# Mutational analysis of a minibinder against RecX

A binder at this site on the regulatory protein RecX, from Phycisphaera mikurensis, faces a mixed surface, where nonpolar side chains lie among arginines and acidic residues. It must cover the former without stranding charges away from water. All structures and effects described here are computed, and real binding may differ.

Target sequence, possibly a single domain: MGRVIRELRPTQRDPGRVTVRVGWPAAEGRRASKGRVVATLPVERAQELRLEPDLAWTAALAEAVTRAAGHDRAFRSACNRIGSRAMSRGMLADRLRRAGHEPEAVGSALDRVGRLGLLDDAAFARALVRETLRAKPAGERLLRQKLMEKRVPRGVADAVLAEHRDDRKQRAEAGEDVDAEAIAFAVKKASTPSMQRLDPQARRRRLQGQLARRGFGFGVIDRALREALHPTGDG

Starting binder sequence: GVFEELEKKLEKILEKYKGKDNIYDFVTAIDDVANGKGEENLDKLSDDELERLSRQATSQVKDYLKSVRAR

Predicted structure:
Amino acid sequence: MGRVIRELRPTQRDPGRVTVRVGWPAAEGRRASKGRVVATLPVERAQELRLEPDLAWTAALAEAVTRAAGHDRAFRSACNRIGSRAMSRGMLADRLRRAGHEPEAVGSALDRVGRLGLLDDAAFARALVRETLRAKPAGERLLRQKLMEKRVPRGVADAVLAEHRDDRKQRAEAGEDVDAEAIAFAVKKASTPSMQRLDPQARRRRLQGQLARRGFGFGVIDRALREALHPTGDG
Amino acid sequence: GVFEELEKKLEKILEKYKGKDNIYDFVTAIDDVANGKGEENLDKLSDDELERLSRQATSQVKDYLKSVRAR
Repeated sequence: MGRVIRELRPTQRDPGRVTVRVGWPAAEGRRASKGRVVATLPVERAQELRLEPDLAWTAALAEAVTRAAGHDRAFRSACNRIGSRAMSRGMLADRLRRAGHEPEAVGSALDRVGRLGLLDDAAFARALVRETLRAKPAGERLLRQKLMEKRVPRGVADAVLAEHRDDRKQRAEAGEDVDAEAIAFAVKKASTPSMQRLDPQARRRRLQGQLARRGFGFGVIDRALREALHPTGDG
Repeated sequence: GVFEELEKKLEKILEKYKGKDNIYDFVTAIDDVANGKGEENLDKLSDDELERLSRQATSQVKDYLKSVRAR
């Protein structure tokens, strides 16, 4: 006679979950052990596994309970992390793995939160592009770098950046100077005391480097250097 | 009918949890309704009704997240 389920008890904070306590049953000349808690899992999963007191704690049952409890822990962790802030599927996956969740449990949690609409890589990517541009002007190369740093899949990043390019093209065709913020950024940088101490050639090279690090293309950089270092209308 | 009862359940769940930091409980309740763990069988819904229910559940999850993250 092996170990058995000694007790199934609702948790105090969450009655939708039960703890499973396992120990030795009573036998001739031996009292039943109190046992030890081996898992916590949702009531629904315990019902599906037909857990009940005195059920034999076989290796197969132990494995099934451990898997169900592990999947629930990963899903709960995923929900809590998503609640604190938006993130990409890849960011969430990394955090769950670093927290020690098993790969299968991570995959199950990611699939479940994805089906429920808690993850949307395209929406996350669009928000990241908007937030990046709100903070400082940025060229497409820097936007792609930030999307990659946040684990946005290449296909999603490509699509979002294509939307961004199309929007800028339409605004330019409507007469907007879509590079005005990049130019203003360059003018401001050129006006700093450290920049103004440089000879003209060194200043141009340093400003060019700063603009390149912001991800701007050659055409935008060239215009920004001309306007920042030889302002029109100032005389 | 069945669809309207499930739709009403989703609305009640949102009312219960809106603005509260109980994400795991909210998501579990929505998942139970949207994946056939409610009192009515999803098998009784047409494909169109299932799609409408799924869109409503997703919309309510997004609204709930905004209410929690705005804190």

The 71-residue binder presents its second and fourth helices to the target. Each mutant is made from the incumbent, the best design so far, and compared with it. Mutated residues always belong to the binder, and the residues they touch to the target.

## Y24A + V27W

In helix 2, Tyr24 hydrogen-bonds to target Asp72 and lies against Phe75, Arg76 and Cys79, while Val27 meets Phe75, Cys79, Leu116 and Leu118. When Y24A + V27W is applied, contact with the target should weaken sharply. No reliable complex emerges. Losing the tyrosine ring, crowding the patch with tryptophan, or both could be responsible.

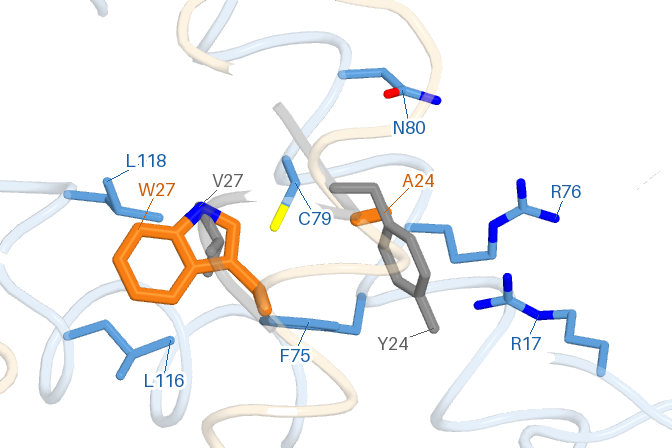
Y24A + V27W near target Phe75, Arg76, Cys79 and Leu118, with old side chains gray, new ones orange and target residues blue. Here and below, any dashes link polar atoms that lie close in one sampled model; the discussion ignores those that don't recur across predictions.

## I30A + D31S

Also in helix 2, Ile30 grazes target Leu116, and Asp31 rests on that leucine while forming a salt bridge with Arg112. The mutant is predicted to associate far less readily than the incumbent, and its placement is uncertain. Serine cannot supply the charge, and alanine offers less nonpolar surface.

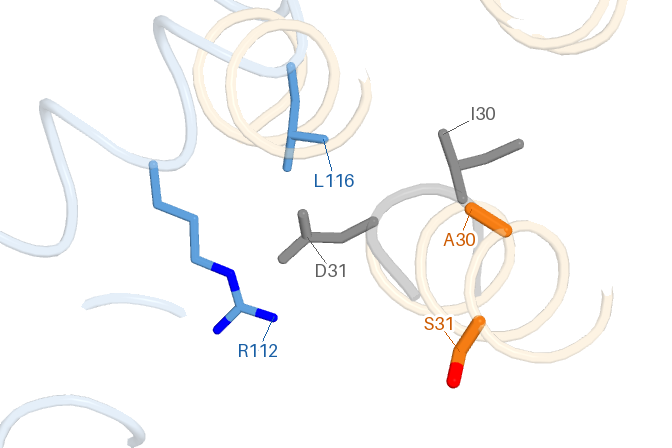
I30A + D31S laid onto the incumbent's pose, with target Arg112 and Leu116.

## Y24E + D31I

These mutations replace the ring on target Phe75 and the carboxylate paired with Arg112. The predicted result is a large setback, with no dependable binding geometry. Glutamate could repel target Asp72, and isoleucine would leave Arg112 without its partner.

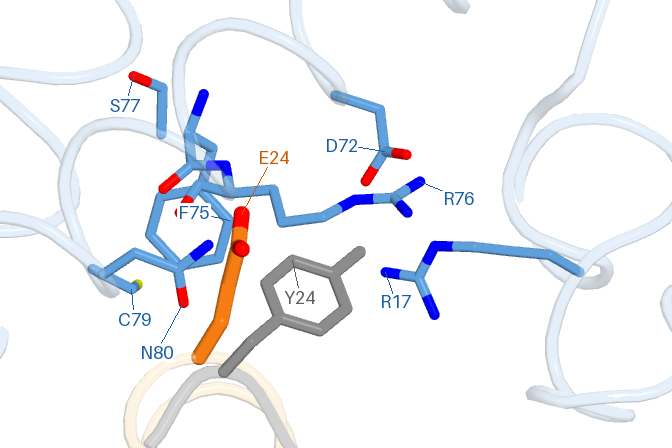
Y24E laid onto the incumbent's pose, with target Asp72, Phe75, Arg76 and Cys79.

## V61M + R69V

In helix 4, Val61 touches target Leu118. Arg69 lies along Arg85 and Ala86 and hydrogen-bonds to the backbone of Ile82 and Arg85. As a result of these mutations, much predicted affinity is lost, and the binder has no settled position. Valine cannot make arginine's side-chain hydrogen bonds, although the longer methionine may also fit poorly.

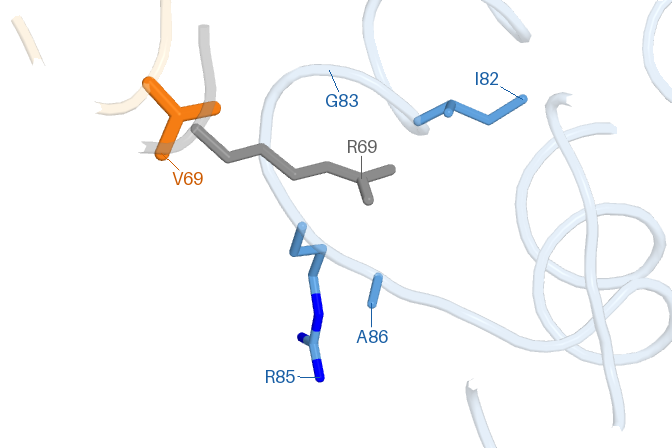
R69V beside target Ile82, Gly83, Arg85 and Ala86.

## V27A + T58R

Val27 occupies the target's nonpolar patch, while Thr58 in helix 4 only brushes Leu116 and Gly117. With both replaced, contact with the target should strengthen, and this mutant becomes the incumbent. Arg58 hydrogen-bonds to the backbone of target Gly114 and Arg115, plausibly because its long side chain can reach carbonyls at a helix end. Ala27 only skims the patch, and the binder's Tyr24 now also leans on Asp72. A smaller residue may let the helix settle better, but the two contributions cannot be separated.

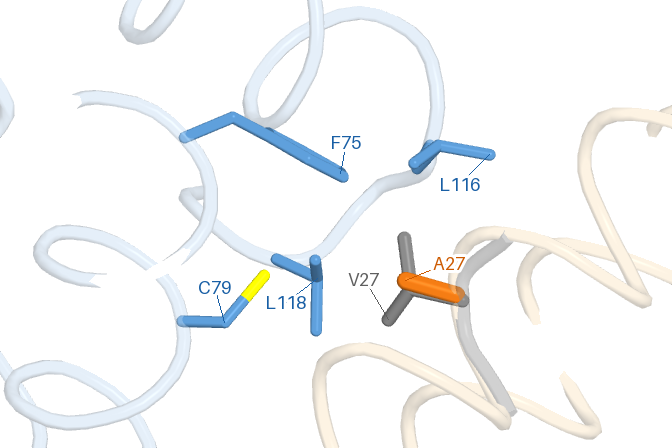
V27A among target Phe75, Cys79, Leu116 and Leu118.

## D31F + L65I

Asp31 pairs with target Arg112, and Leu65 in helix 4 covers Ile82 and Leu118. This mutant is expected to associate far less readily than the incumbent, and cannot be placed reliably. Phenylalanine removes the salt bridge, while isoleucine, branched nearer the backbone, may fit the leucine's space badly.

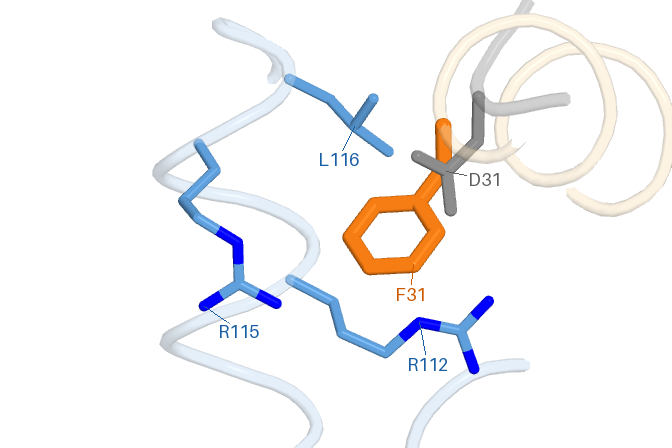
D31F beside target Arg112, Arg115 and Leu116.

## I23V + N35Y

In helix 2, Ile23 touches target Cys79 and Gly83, whereas Asn35 has no lasting contact. The prediction is an improvement, and both mutations are carried forward. Val23 keeps only the Cys79 contact, and Tyr35 lays its ring on Leu116. Extra cover for this nonpolar side chain is a plausible cause, although neither mutation is tested alone.

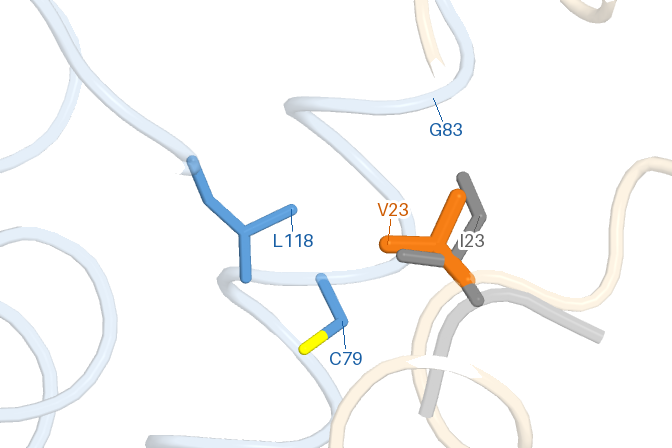
I23V near target Cys79, Gly83 and Leu118.

## V23I + T28D

Val23 rests on target Cys79, and Thr28 in the same helix lightly touches Phe75 and Arg112. The mutations bring a large loss of predicted affinity and leave the binding mode unresolved. Since earlier incumbents accommodate Ile23, suspicion falls on Asp28, which would put a charge beside the phenylalanine.

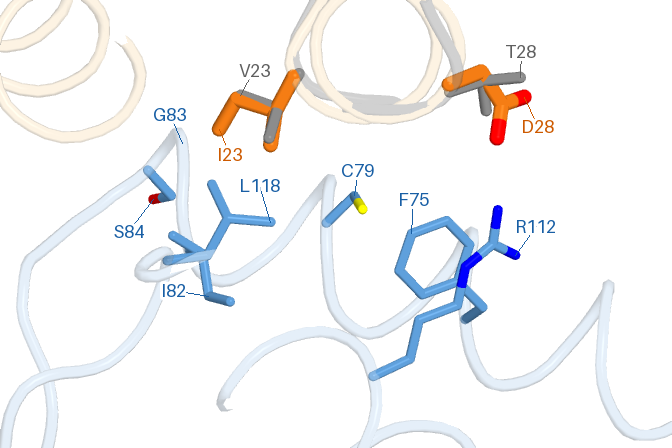
V23I + T28D laid onto the incumbent's pose, with target Phe75, Cys79, Gly83 and Arg112.

## L65F + R69E

Leu65 covers target Ile82 and Leu118, and Arg69 holds the backbone of Ile82 and Arg85. Once they are mutated, contact with the target should weaken. Phe65 retains only Leu118, and Glu69 disengages, probably because a carboxylate cannot donate hydrogen bonds to carbonyls. Gains in helix 2, including a salt bridge from Asp32 to target Arg45, apparently do not compensate.

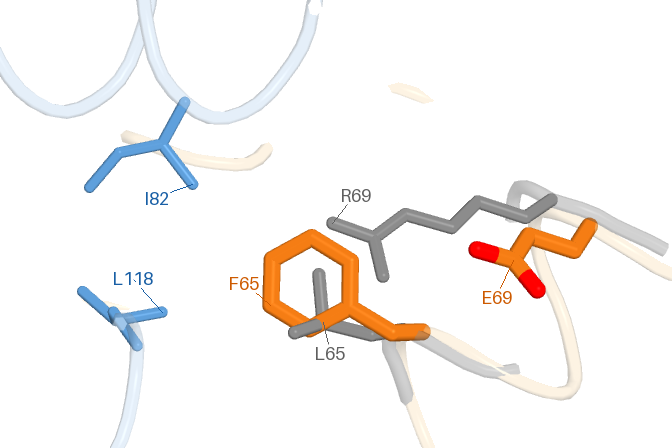
L65F + R69E with target Ile82 and Leu118, the old binder laid onto the new pose.

## A27D + D32E

Ala27 sits lightly over the target's nonpolar patch, and Asp32 in the same helix lies near the like-charged Glu44. The mutant is predicted to associate far less readily than the incumbent, with no clear docking arrangement. Burying Asp27 would probably be costly, and Glu32 retains the potential repulsion.

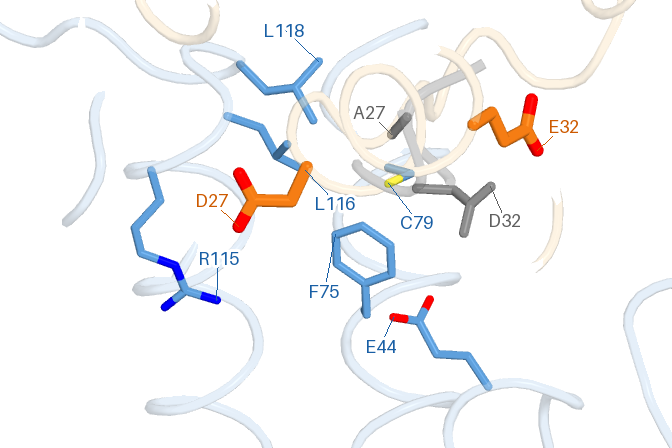
A27D + D32E laid onto the incumbent's pose, with target Glu44, Phe75, Cys79 and Leu116.

## V23A + D31G

Val23 contacts target Cys79, and Asp31 contacts Arg112 and Leu116. Trimming both is a large predicted setback, and no trustworthy complex results. Glycine removes the salt bridge and may loosen the helix, while alanine could fall short of the cysteine.

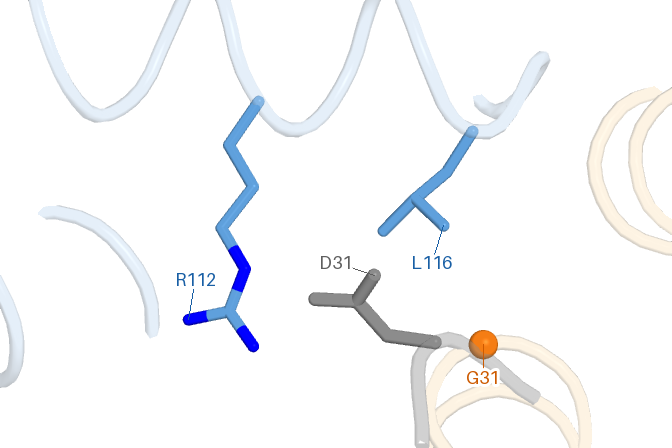
D31G laid onto the incumbent's pose, with target Arg112 and Leu116.

## L14V + S67A

Neither Leu14 in helix 1 nor Ser67 in helix 4 makes sustained contact with the target. As a result of L14V + S67A, predicted affinity is gained, and the mutant becomes the incumbent. The new residues also stay clear of the target, but the binder's Tyr24 adds a hydrogen bond to Arg17, Ala27 settles on Phe75, and Asp32 meets Glu44. The effect appears indirect, perhaps through the binder's own packing, and the contacts do not establish its cause.

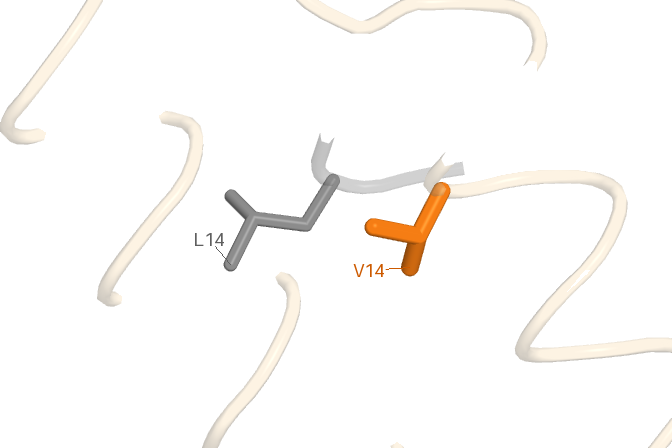
L14V, with no target residue near enough to be drawn.

## L65T + R69E

Leu65 and Arg69 both bear on target Ile82, with the leucine also reaching Leu118 and the arginine bonding to the backbone. With this pair mutated, contact should weaken greatly. Thr65 scarcely reaches Leu118, Glu69 again disengages, and the binder's Val23 loses Cys79. The drop exceeds that of L65F + R69E, suggesting that position 65 needs nonpolar bulk, although the incumbents differ.

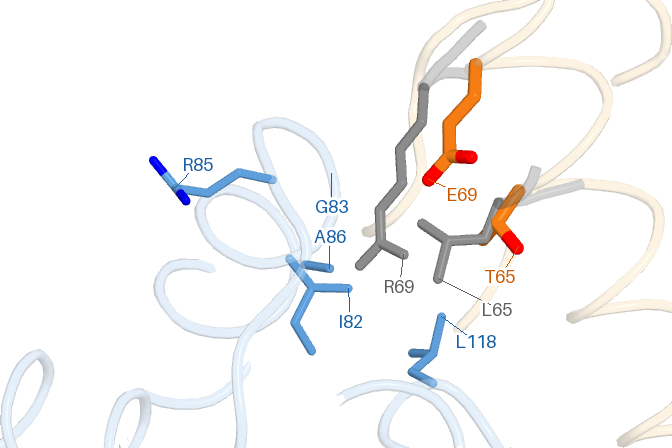
L65T + R69E near target Ile82, Arg85, Ala86 and Leu118.

## A27I + Y35N

Ala27 touches target Phe75, while Tyr35 covers Arg115 and Leu116 and hydrogen-bonds to the Arg115 backbone. The mutant is expected to associate far less readily than the incumbent. Ile27 adds Cys79 and the binder's Val23 gains Gly83, but Asn35 merely grazes Arg115. Binder Arg69 also loses its bond to Arg85, and Asp32 leaves Glu44. The lost ring, a helix displaced by isoleucine, or both may outweigh the added packing.

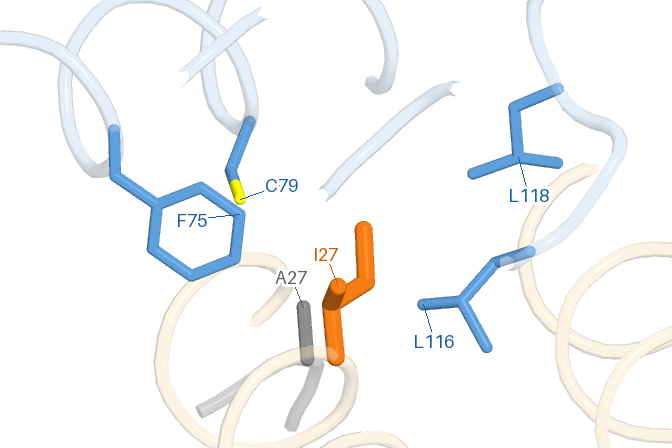
A27I among target Phe75, Cys79, Leu116 and Leu118.

## Y24H + Y35E

Tyr24 hydrogen-bonds to target Arg17 and Asp72 and lies on Phe75 and Arg76, while Tyr35 covers Arg115 and Leu116. Replacing both is predicted to be a large setback, leaving the binder's position in doubt. Histidine may be too short to bridge the polar partners, and glutamate would shield the leucine poorly.

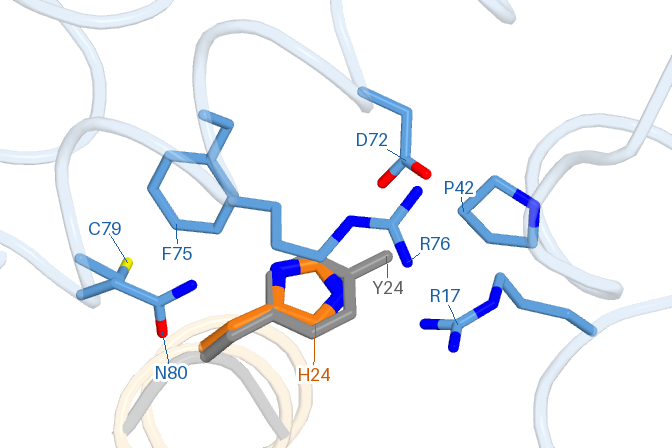
Y24H laid onto the incumbent's pose, with target Arg17, Asp72, Phe75 and Arg76.

## K8E + E51D

Lys8 in helix 1 and Glu51 in helix 4 have no persistent target contacts. Predicted affinity is neither appreciably gained nor lost, so the incumbent stays. The replacements also remain off the interface, which probably explains why even a charge reversal matters little.

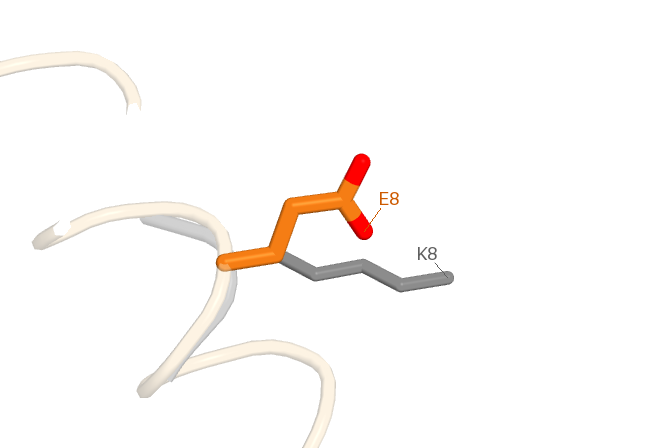
K8E, with no target residue near enough to be drawn.

## The resulting design

The best design carries L14V + I23V + V27A + N35Y + T58R + S67A. It is predicted to bind far better than the start, through a confidently modelled interface.

Final binder sequence: GVFEELEKKLEKIVEKYKGKDNVYDFATAIDDVAYGKGEENLDKLSDDELERLSRQARSQVKDYLKAVRAR

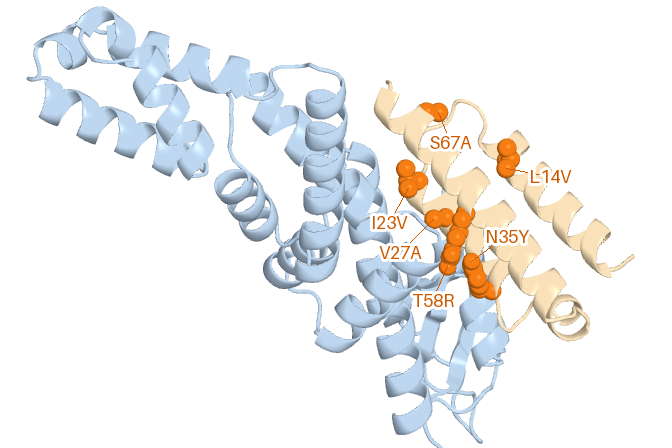
The final complex, with the target pale blue, the binder pale orange and side chains that differ from the start as orange spheres.

## What the target wants from a binder

Because all mutations come in pairs, individual preferences remain inferences. In helix 2, the predictions favor tyrosine at 24, spanning target Arg17, Asp72 and Phe75, and tyrosine at 35, covering Arg115 and Leu116. Between them, they favor a small nonpolar residue at 27 and aspartate at 31, which finally pairs with both Arg112 and Arg115. Binder Val23 and Ile30 supply modest nonpolar contact with Cys79 and Leu116.

In helix 4, they favor Val61 and Leu65 over target Leu118, flanked by arginines at 58 and 69 that donate hydrogen bonds to the target backbone. They disfavor bulk at 27, acids at 27 or 28 beside target Phe75, a small polar residue at 65, and any tested replacement of the binder's Tyr24, Asp31 or Arg69.